A minibinder and its variants against yeast ribosomal protein uS10

The starting design is an 80-residue minibinder that lays its first strand alongside a strand of uS10, a small ribosomal subunit protein of Saccharomyces cerevisiae. All structures and binding outcomes here come from computation, not experiment.

Target sequence: SDFQKEKVEEQEQQQQQIIKIRITLTSTKVKQLENVSSNIVKNAEQHNLVKKGPVRLPTKVLKISTRKTPNGEGSKTWETYEMRIHKRYIDLEAPVQIVKRITQITIEPGVDVEVVVASN

Starting binder: GIYELEVVFELEDDGEEPYREDVIFDTDKGDNYDYVEETINNIFDEVLEVLKNDKLDDDFLKEFNEIKNKILDYFKKEFQ

Backbone model:
Amino acid sequence: SDFQKEKVEEQEQQQQQIIKIRITLTSTKVKQLENVSSNIVKNAEQHNLVKKGPVRLPTKVLKISTRKTPNGEGSKTWETYEMRIHKRYIDLEAPVQIVKRITQITIEPGVDVEVVVASN
Amino acid sequence: GIYELEVVFELEDDGEEPYREDVIFDTDKGDNYDYVEETINNIFDEVLEVLKNDKLDDDFLKEFNEIKNKILDYFKKEFQ
Repeated sequence: SDFQKEKVEEQEQQQQQIIKIRITLTSTKVKQLENVSSNIVKNAEQHNLVKKGPVRLPTKVLKISTRKTPNGEGSKTWETYEMRIHKRYIDLEAPVQIVKRITQITIEPGVDVEVVVASN
Repeated sequence: GIYELEVVFELEDDGEEPYREDVIFDTDKGDNYDYVEETINNIFDEVLEVLKNDKLDDDFLKEFNEIKNKILDYFKKEFQ
């Protein structure tokens, strides 16, 4: 009846609505990135959340080189410095309360975690 | 003398180079350390602008600045 339908709708409002989020992980340290990614997947599975990913984005490689010998004299050798930037994302559908807990648990040094609420 | 600096971003596995800067410094044309320092600082700032959407943490910035400082120290020693 209308009374029972109204009561169910009130209970759903109290349980928080499910939102779509994209969790983007960025790090120069691949093993730490894998650890955070695995923890997020594990938490999503424990809460039976709808999940897509992890999706690996292309690695950005920063290379900076200086010529070891000036004027081109001698052997042409370079001193090279390299940084690799790894990026992945995980899409989840979760209640806001669960999203907050997942983002708090996944804080780890060396891994940047960004959460964006998807409009779709 | 002639000194060369090369800064490259590339995407691994697809061969794209979304950023490339090649710089030559020539002490015979009057380039001094102040000019080198300004140029390198500007290039490294441009790299950070390219990376602004990657949301990198303080550990990245520390390593990034350590690399910049090593390069600046090299040129300071060579330009004495």

Backbone hydrogen bonds join the binder's first strand to target Val61, Lys63, Ser65 and Arg67. Two binder helices cover a hydrophobic patch formed by target Leu62, Ile64, Tyr81, Met83 and Ile85, and between them binder Asp54 forms salt bridges with target Lys60 and Lys87. Each variant is made from, and compared with, the best design so far, called the baseline.

Judged against the baseline, phenylalanine in place of binder Glu63 confers greatly diminished predicted binding. The glutamate, on the second helix, rests against target Met83. A ring might seem a good partner for methionine, but the variant cannot be placed reliably on the target, leaving no contacts to explain the loss.

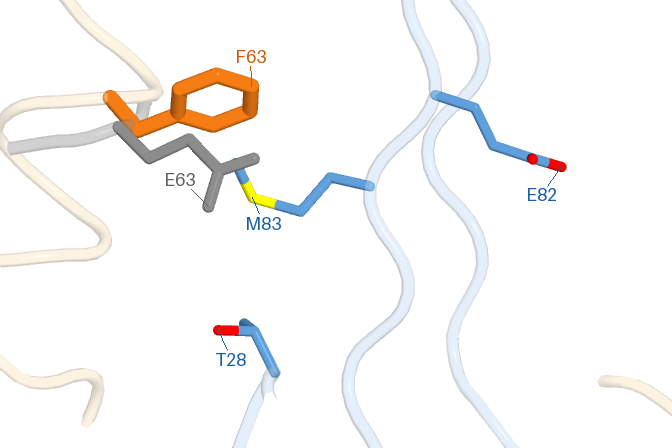
Phenylalanine in place of binder Glu63 near target Thr28, Glu82 and Met83, with the old side chain gray, the new one orange and target residues blue. The close-ups each come from a single predicted structure, whose polar contacts are dashed; some don't hold up in repeat predictions, and the text doesn't count them.

With methionine in place of Leu11 on its first strand, the binder is predicted to bind worse. Both side chains lie against target Lys60, so the more flexible methionine may simply cost more to hold still. Contacts also rearrange at the binder's N-terminus.

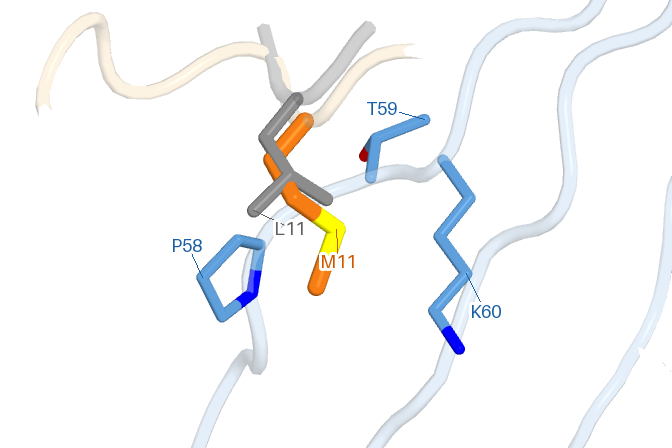
Methionine in place of binder Leu11, with target Pro58, Thr59 and Lys60.

Carrying glutamate in place of Val8, serine in place of Glu12 and tryptophan in place of Tyr74, the binder is probably no different from the baseline in modelled strength. Binder positions 8 and 12 keep their backbone pairing. Serine trades a salt bridge with target Arg84 for another hydrogen bond to target Thr59, while tryptophan exchanges a hydrogen bond to target Arg67 for packing against target Thr66 and Lys68. These trades may cancel.

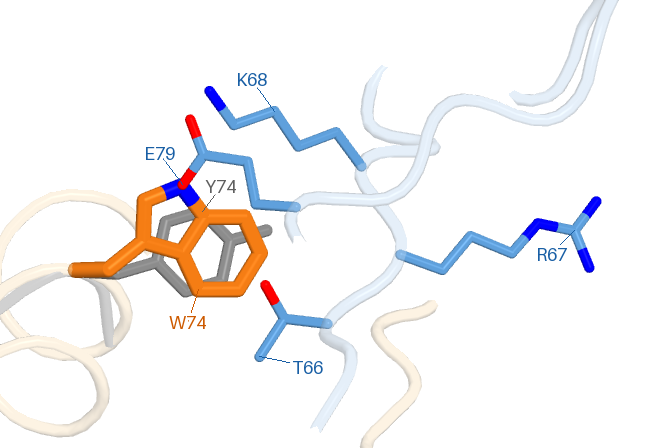
Tryptophan in place of binder Tyr74, with target Thr66, Arg67, Lys68 and Glu79.

What aspartate in place of binder Glu4 and leucine in place of binder Asp57 produce is weaker predicted binding. The new aspartate forms a salt bridge with target Arg67 but loses the backbone pairing with it. The loop leucine adds target Ser27 and Asp112 as neighbours, while binder Ile71 leaves target Ile64 and Thr66. Lost pairing and helix packing may outweigh the additions.

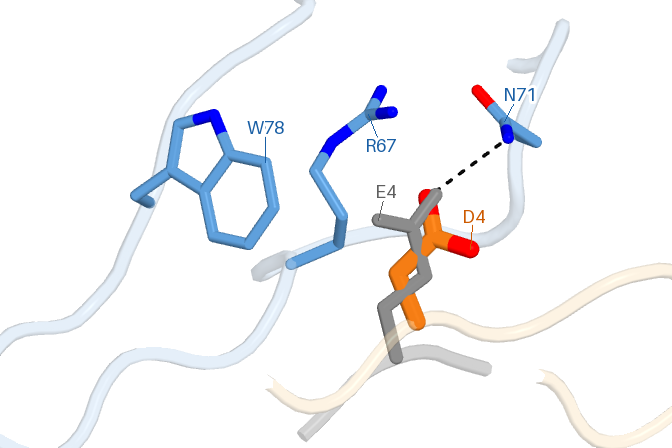
Aspartate in place of binder Glu4, with target Arg67, Asn71 and Trp78.

Glutamine in place of Ile2, histidine in place of Leu5 and isoleucine in place of Glu6 are expected to leave the binder about on par with the baseline. The first strand slips in register: binder position 6 pairs with target Arg67 instead of Ser65, and position 4 with target Thr69 instead of Arg67. This arrangement apparently serves comparably, but is not kept.

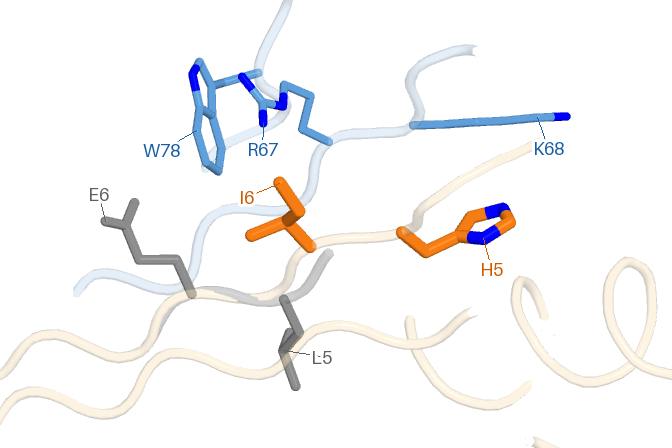
Isoleucine in place of binder Glu6 and histidine in place of Leu5 near target Arg67, Lys68 and Trp78, with the old binder overlaid on the new pose.

Against the baseline, valine in place of binder Lys55 and leucine in place of binder Glu63 confer sharply diminished predicted binding. The loop lysine only grazes target Asp112 and Glu114, and the variant yields no dependable complex. Both hydrophobic replacements of binder Glu63 accompany large losses, which casts suspicion on the leucine without isolating it.

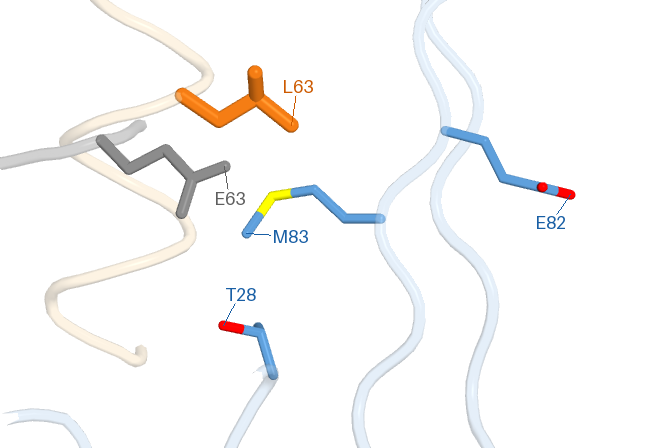
Leucine in place of binder Glu63, with target Thr28, Glu82 and Met83.

With isoleucine in place of Phe64 and methionine in place of Ile67 on its second helix, the binder is computed to bind worse. The phenylalanine spans target Leu62 and Met83, whereas isoleucine reaches only Met83. The new methionine picks up target Leu62 and Ile64, but touching more residues need not mean fitting them better.

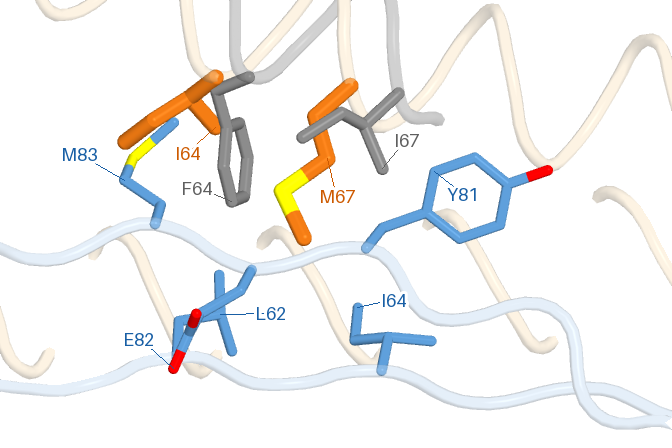
Isoleucine in place of binder Phe64 and methionine in place of Ile67, with target Leu62, Ile64, Tyr81 and Met83.

Carrying leucine in place of Phe9, the design is predicted to be a stronger binder than the baseline. This first-strand side chain goes from touching target Val61 and Leu62 to touching target Lys60 and Leu62. A few contacts disappear elsewhere, so the gain plausibly reflects fit, with a smaller hydrophobic group settling more easily between the chains. This variant becomes the baseline.

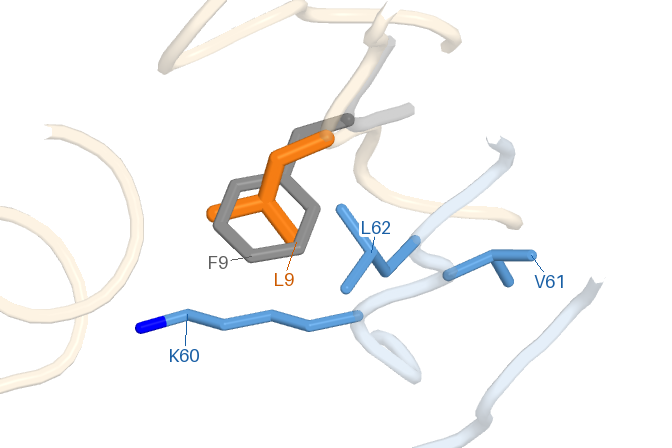
Leucine in place of binder Phe9, with target Lys60, Val61 and Leu62.

In the binder, threonine in place of Leu5, tyrosine in place of Leu9 and glutamine in place of Asp13 produce far weaker predicted binding. Of the old residues, only binder Leu9 sits firmly on the target. A bulky, polar-tipped ring may suit target Leu62 poorly, but without a trustworthy pose this remains a guess.

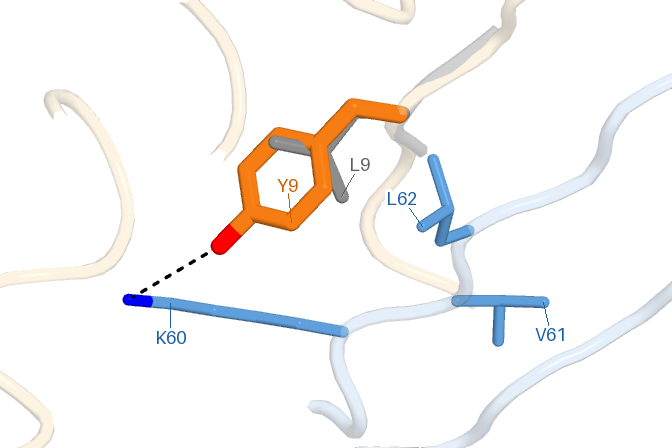
Tyrosine in place of binder Leu9, with target Lys60, Val61 and Leu62.

Glutamine in place of Phe60 and phenylalanine in place of Ile71 presumably make the binder inferior to the baseline in modelled binding. On the binder's second helix, position 71 keeps its partners, while position 60 gives up target Met83 and Ile85 for a hydrogen bond to the backbone of target Gly110. Reduced cover of the hydrophobic patch, or crowding by the new ring, could be responsible.

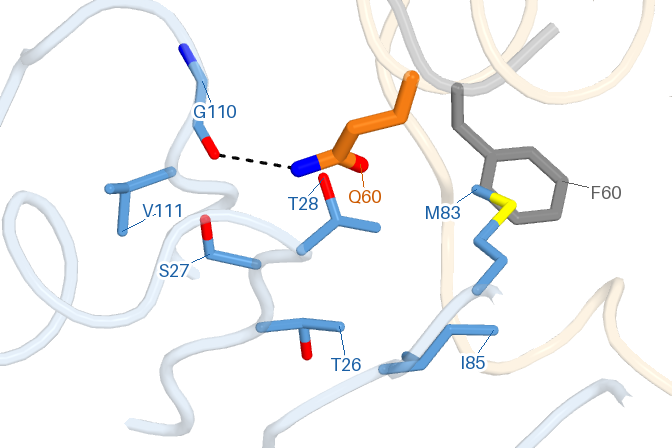
Glutamine in place of binder Phe60, with target Thr28, Met83, Ile85 and Gly110.

Judged against the baseline, glutamine in place of binder Glu6 and leucine in place of binder Pro18 confer improved predicted binding. Glutamine keeps the backbone pairing with target Ser65 and adds contact with target Trp78. Leucine, on the second strand, reaches target Lys60, where proline had no lasting contact. Either addition could help, and both changes join the baseline.

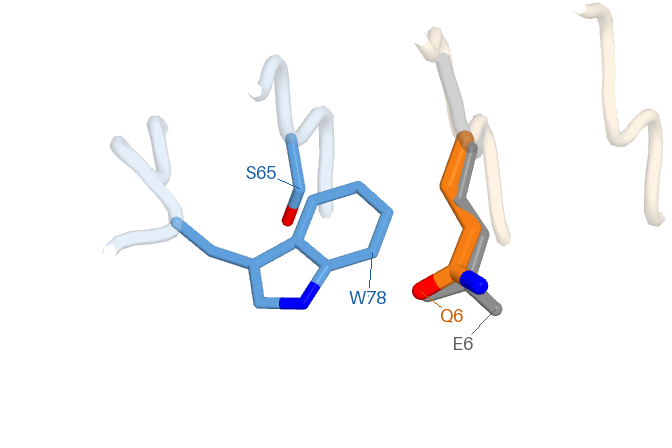
Glutamine in place of binder Glu6, with target Ser65 and Trp78.

With methionine in place of Leu9 and aspartate in place of Phe60, the binder is expected to bind about equally well. Methionine maintains contact with target Leu62. Aspartate abandons target Met83 and Ile85 but gains a hydrogen bond to target Thr28 and a salt bridge with target Lys29, so polar contacts may compensate for the ring. The baseline stays.

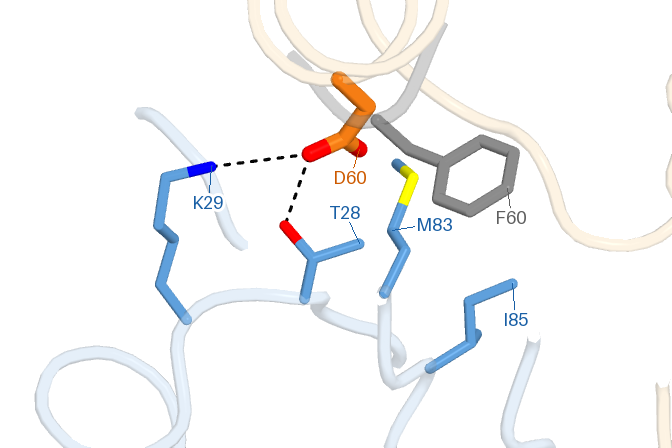
Aspartate in place of binder Phe60, with target Thr28, Lys29, Met83 and Ile85.

Carrying aspartate in place of Thr27, proline in place of Lys55 and glycine in place of Asp57, all in loops, the binder is predicted to be slightly stronger. The new aspartate makes no lasting target contact, and proline touches target Glu114 as lysine did. Glycine's backbone hydrogen-bonds to target Asp112, and binder Leu56 meets target Thr26, suggesting a better-seated loop. All three changes are carried forward.

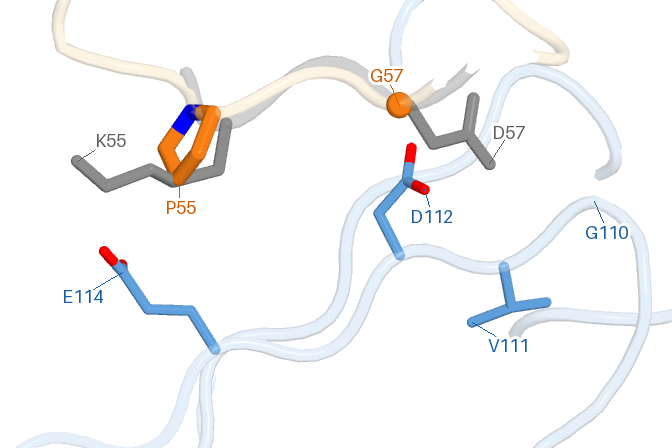
Proline in place of binder Lys55 and glycine in place of Asp57, with target Gly110, Val111, Asp112 and Glu114.

What glutamate in place of binder Gln6 and isoleucine in place of binder Val8 produce is essentially unaltered predicted binding, and neither is kept. Backbone pairing with target Ser65 and Lys63 persists. That glutamate returns so cheaply hints that binder Leu18 mattered more in the earlier gain, though isoleucine could mask a loss.

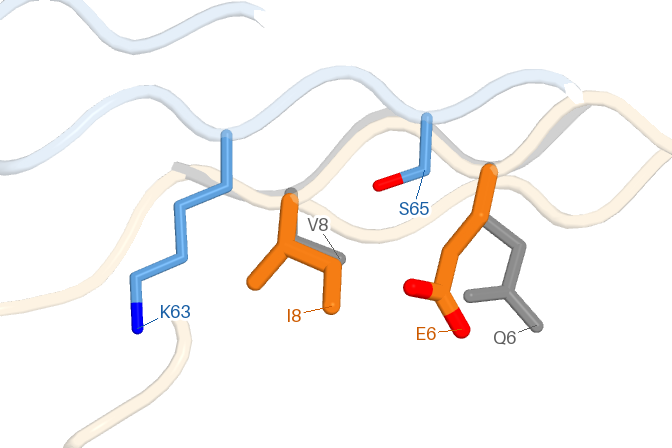
Glutamate in place of binder Gln6 and isoleucine in place of Val8, with target Lys63 and Ser65.

Aspartate in place of Asn53, valine in place of Pro55 and tyrosine in place of Glu78 leave the binder roughly on par with the baseline in computed binding. Binder position 53 still only brushes target Lys87, valine adds target Asp112, and tyrosine meets target Pro70. Contacts lost with target Lys68 and Thr69 may offset these, and the baseline stands.

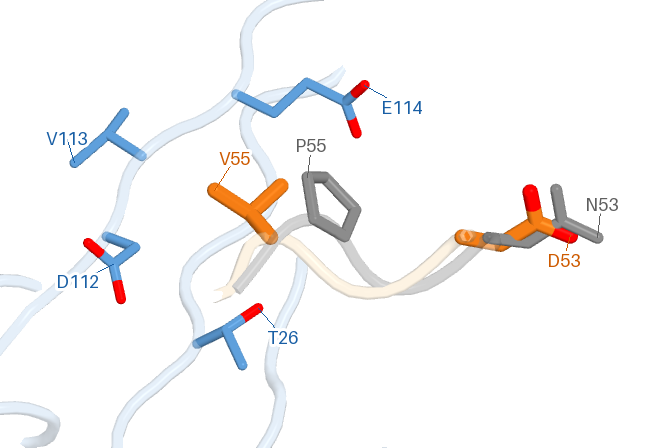
Valine in place of binder Pro55 and aspartate in place of Asn53, with target Thr26, Asp112, Val113 and Glu114.

In the binder, phenylalanine in place of Tyr19, glutamate in place of Asp59 and leucine in place of Ile67 confer no appreciable change in predicted binding. Phenylalanine stays off the interface, and glutamate touches target Gly110 without the former hydrogen bond. Leucine keeps target Tyr81 and swaps target Met83 for Ile64. These conservative changes seem tolerated but are not retained.

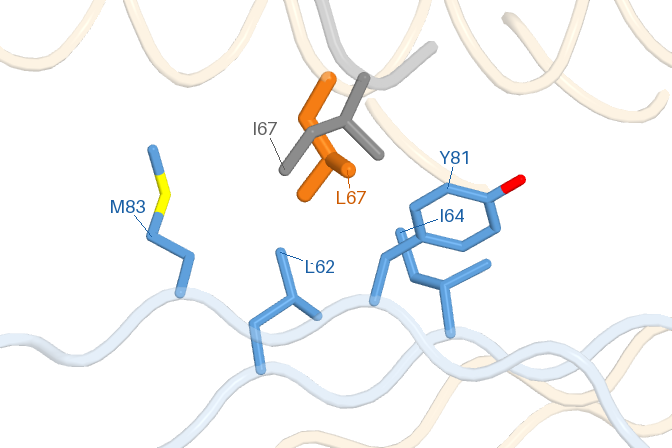
Leucine in place of binder Ile67, with target Leu62, Ile64, Tyr81 and Met83.

With aspartate in place of Leu11, threonine in place of Asp14 and aspartate in place of Asn53, the binder is predicted to bind worse. Binder position 11 leaves target Lys60 for Pro58, while the other two remain peripheral. Aspartate forms no salt bridge with that lysine, suggesting that leucine's fit against its hydrocarbon stem is the more useful interaction.

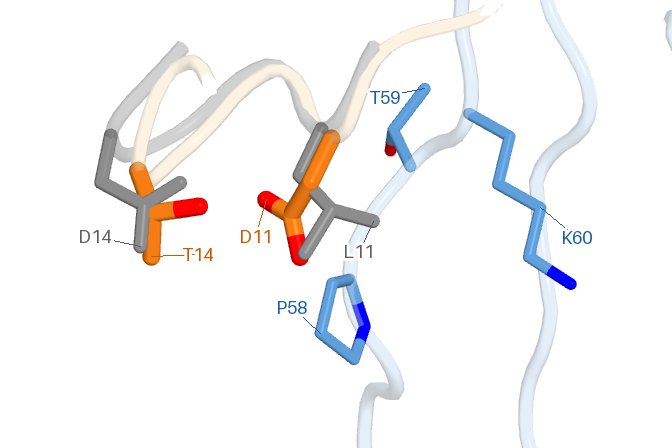
Aspartate in place of binder Leu11 and threonine in place of Asp14, with target Pro58, Thr59 and Lys60.

The best design overall carries Gln6, Leu9, Leu18, Asp27, Pro55 and Gly57. It has a confidently modelled interface and is predicted to bind far better than the start.

Final binder: GIYELQVVLELEDDGEELYREDVIFDDDKGDNYDYVEETINNIFDEVLEVLKNDPLGDDFLKEFNEIKNKILDYFKKEFQ

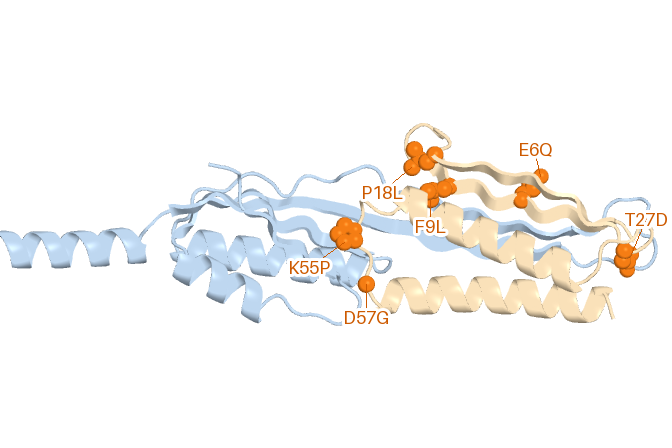
The final complex, with the target pale blue, the binder pale orange and side chains that differ from the start as orange spheres.

Against this target, the predictions favor a binder strand paired by its backbone along target residues 59 to 69, with some freedom of side chain at binder positions 6 and 8. They prefer leucine to an aromatic ring at binder position 9, beside target Leu62, and leucine at binder position 11, and possibly 18, against target Lys60.

The favored binder covers the hydrophobic patch with nonpolar residues at positions 44, 47, 51, 64, 67 and 71. Its position 60 holds phenylalanine, though aspartate is tolerated alongside methionine at 9. Acidic residues at binder positions 4, 10, 12 and 54 meet the target's basic side chains, and a loop with Pro55 and Gly57 may help slightly. The predictions argue against methionine at binder position 11, against phenylalanine and probably leucine at 63 and, less certainly, against aspartate at 4 or 11 or a smaller side chain at 64.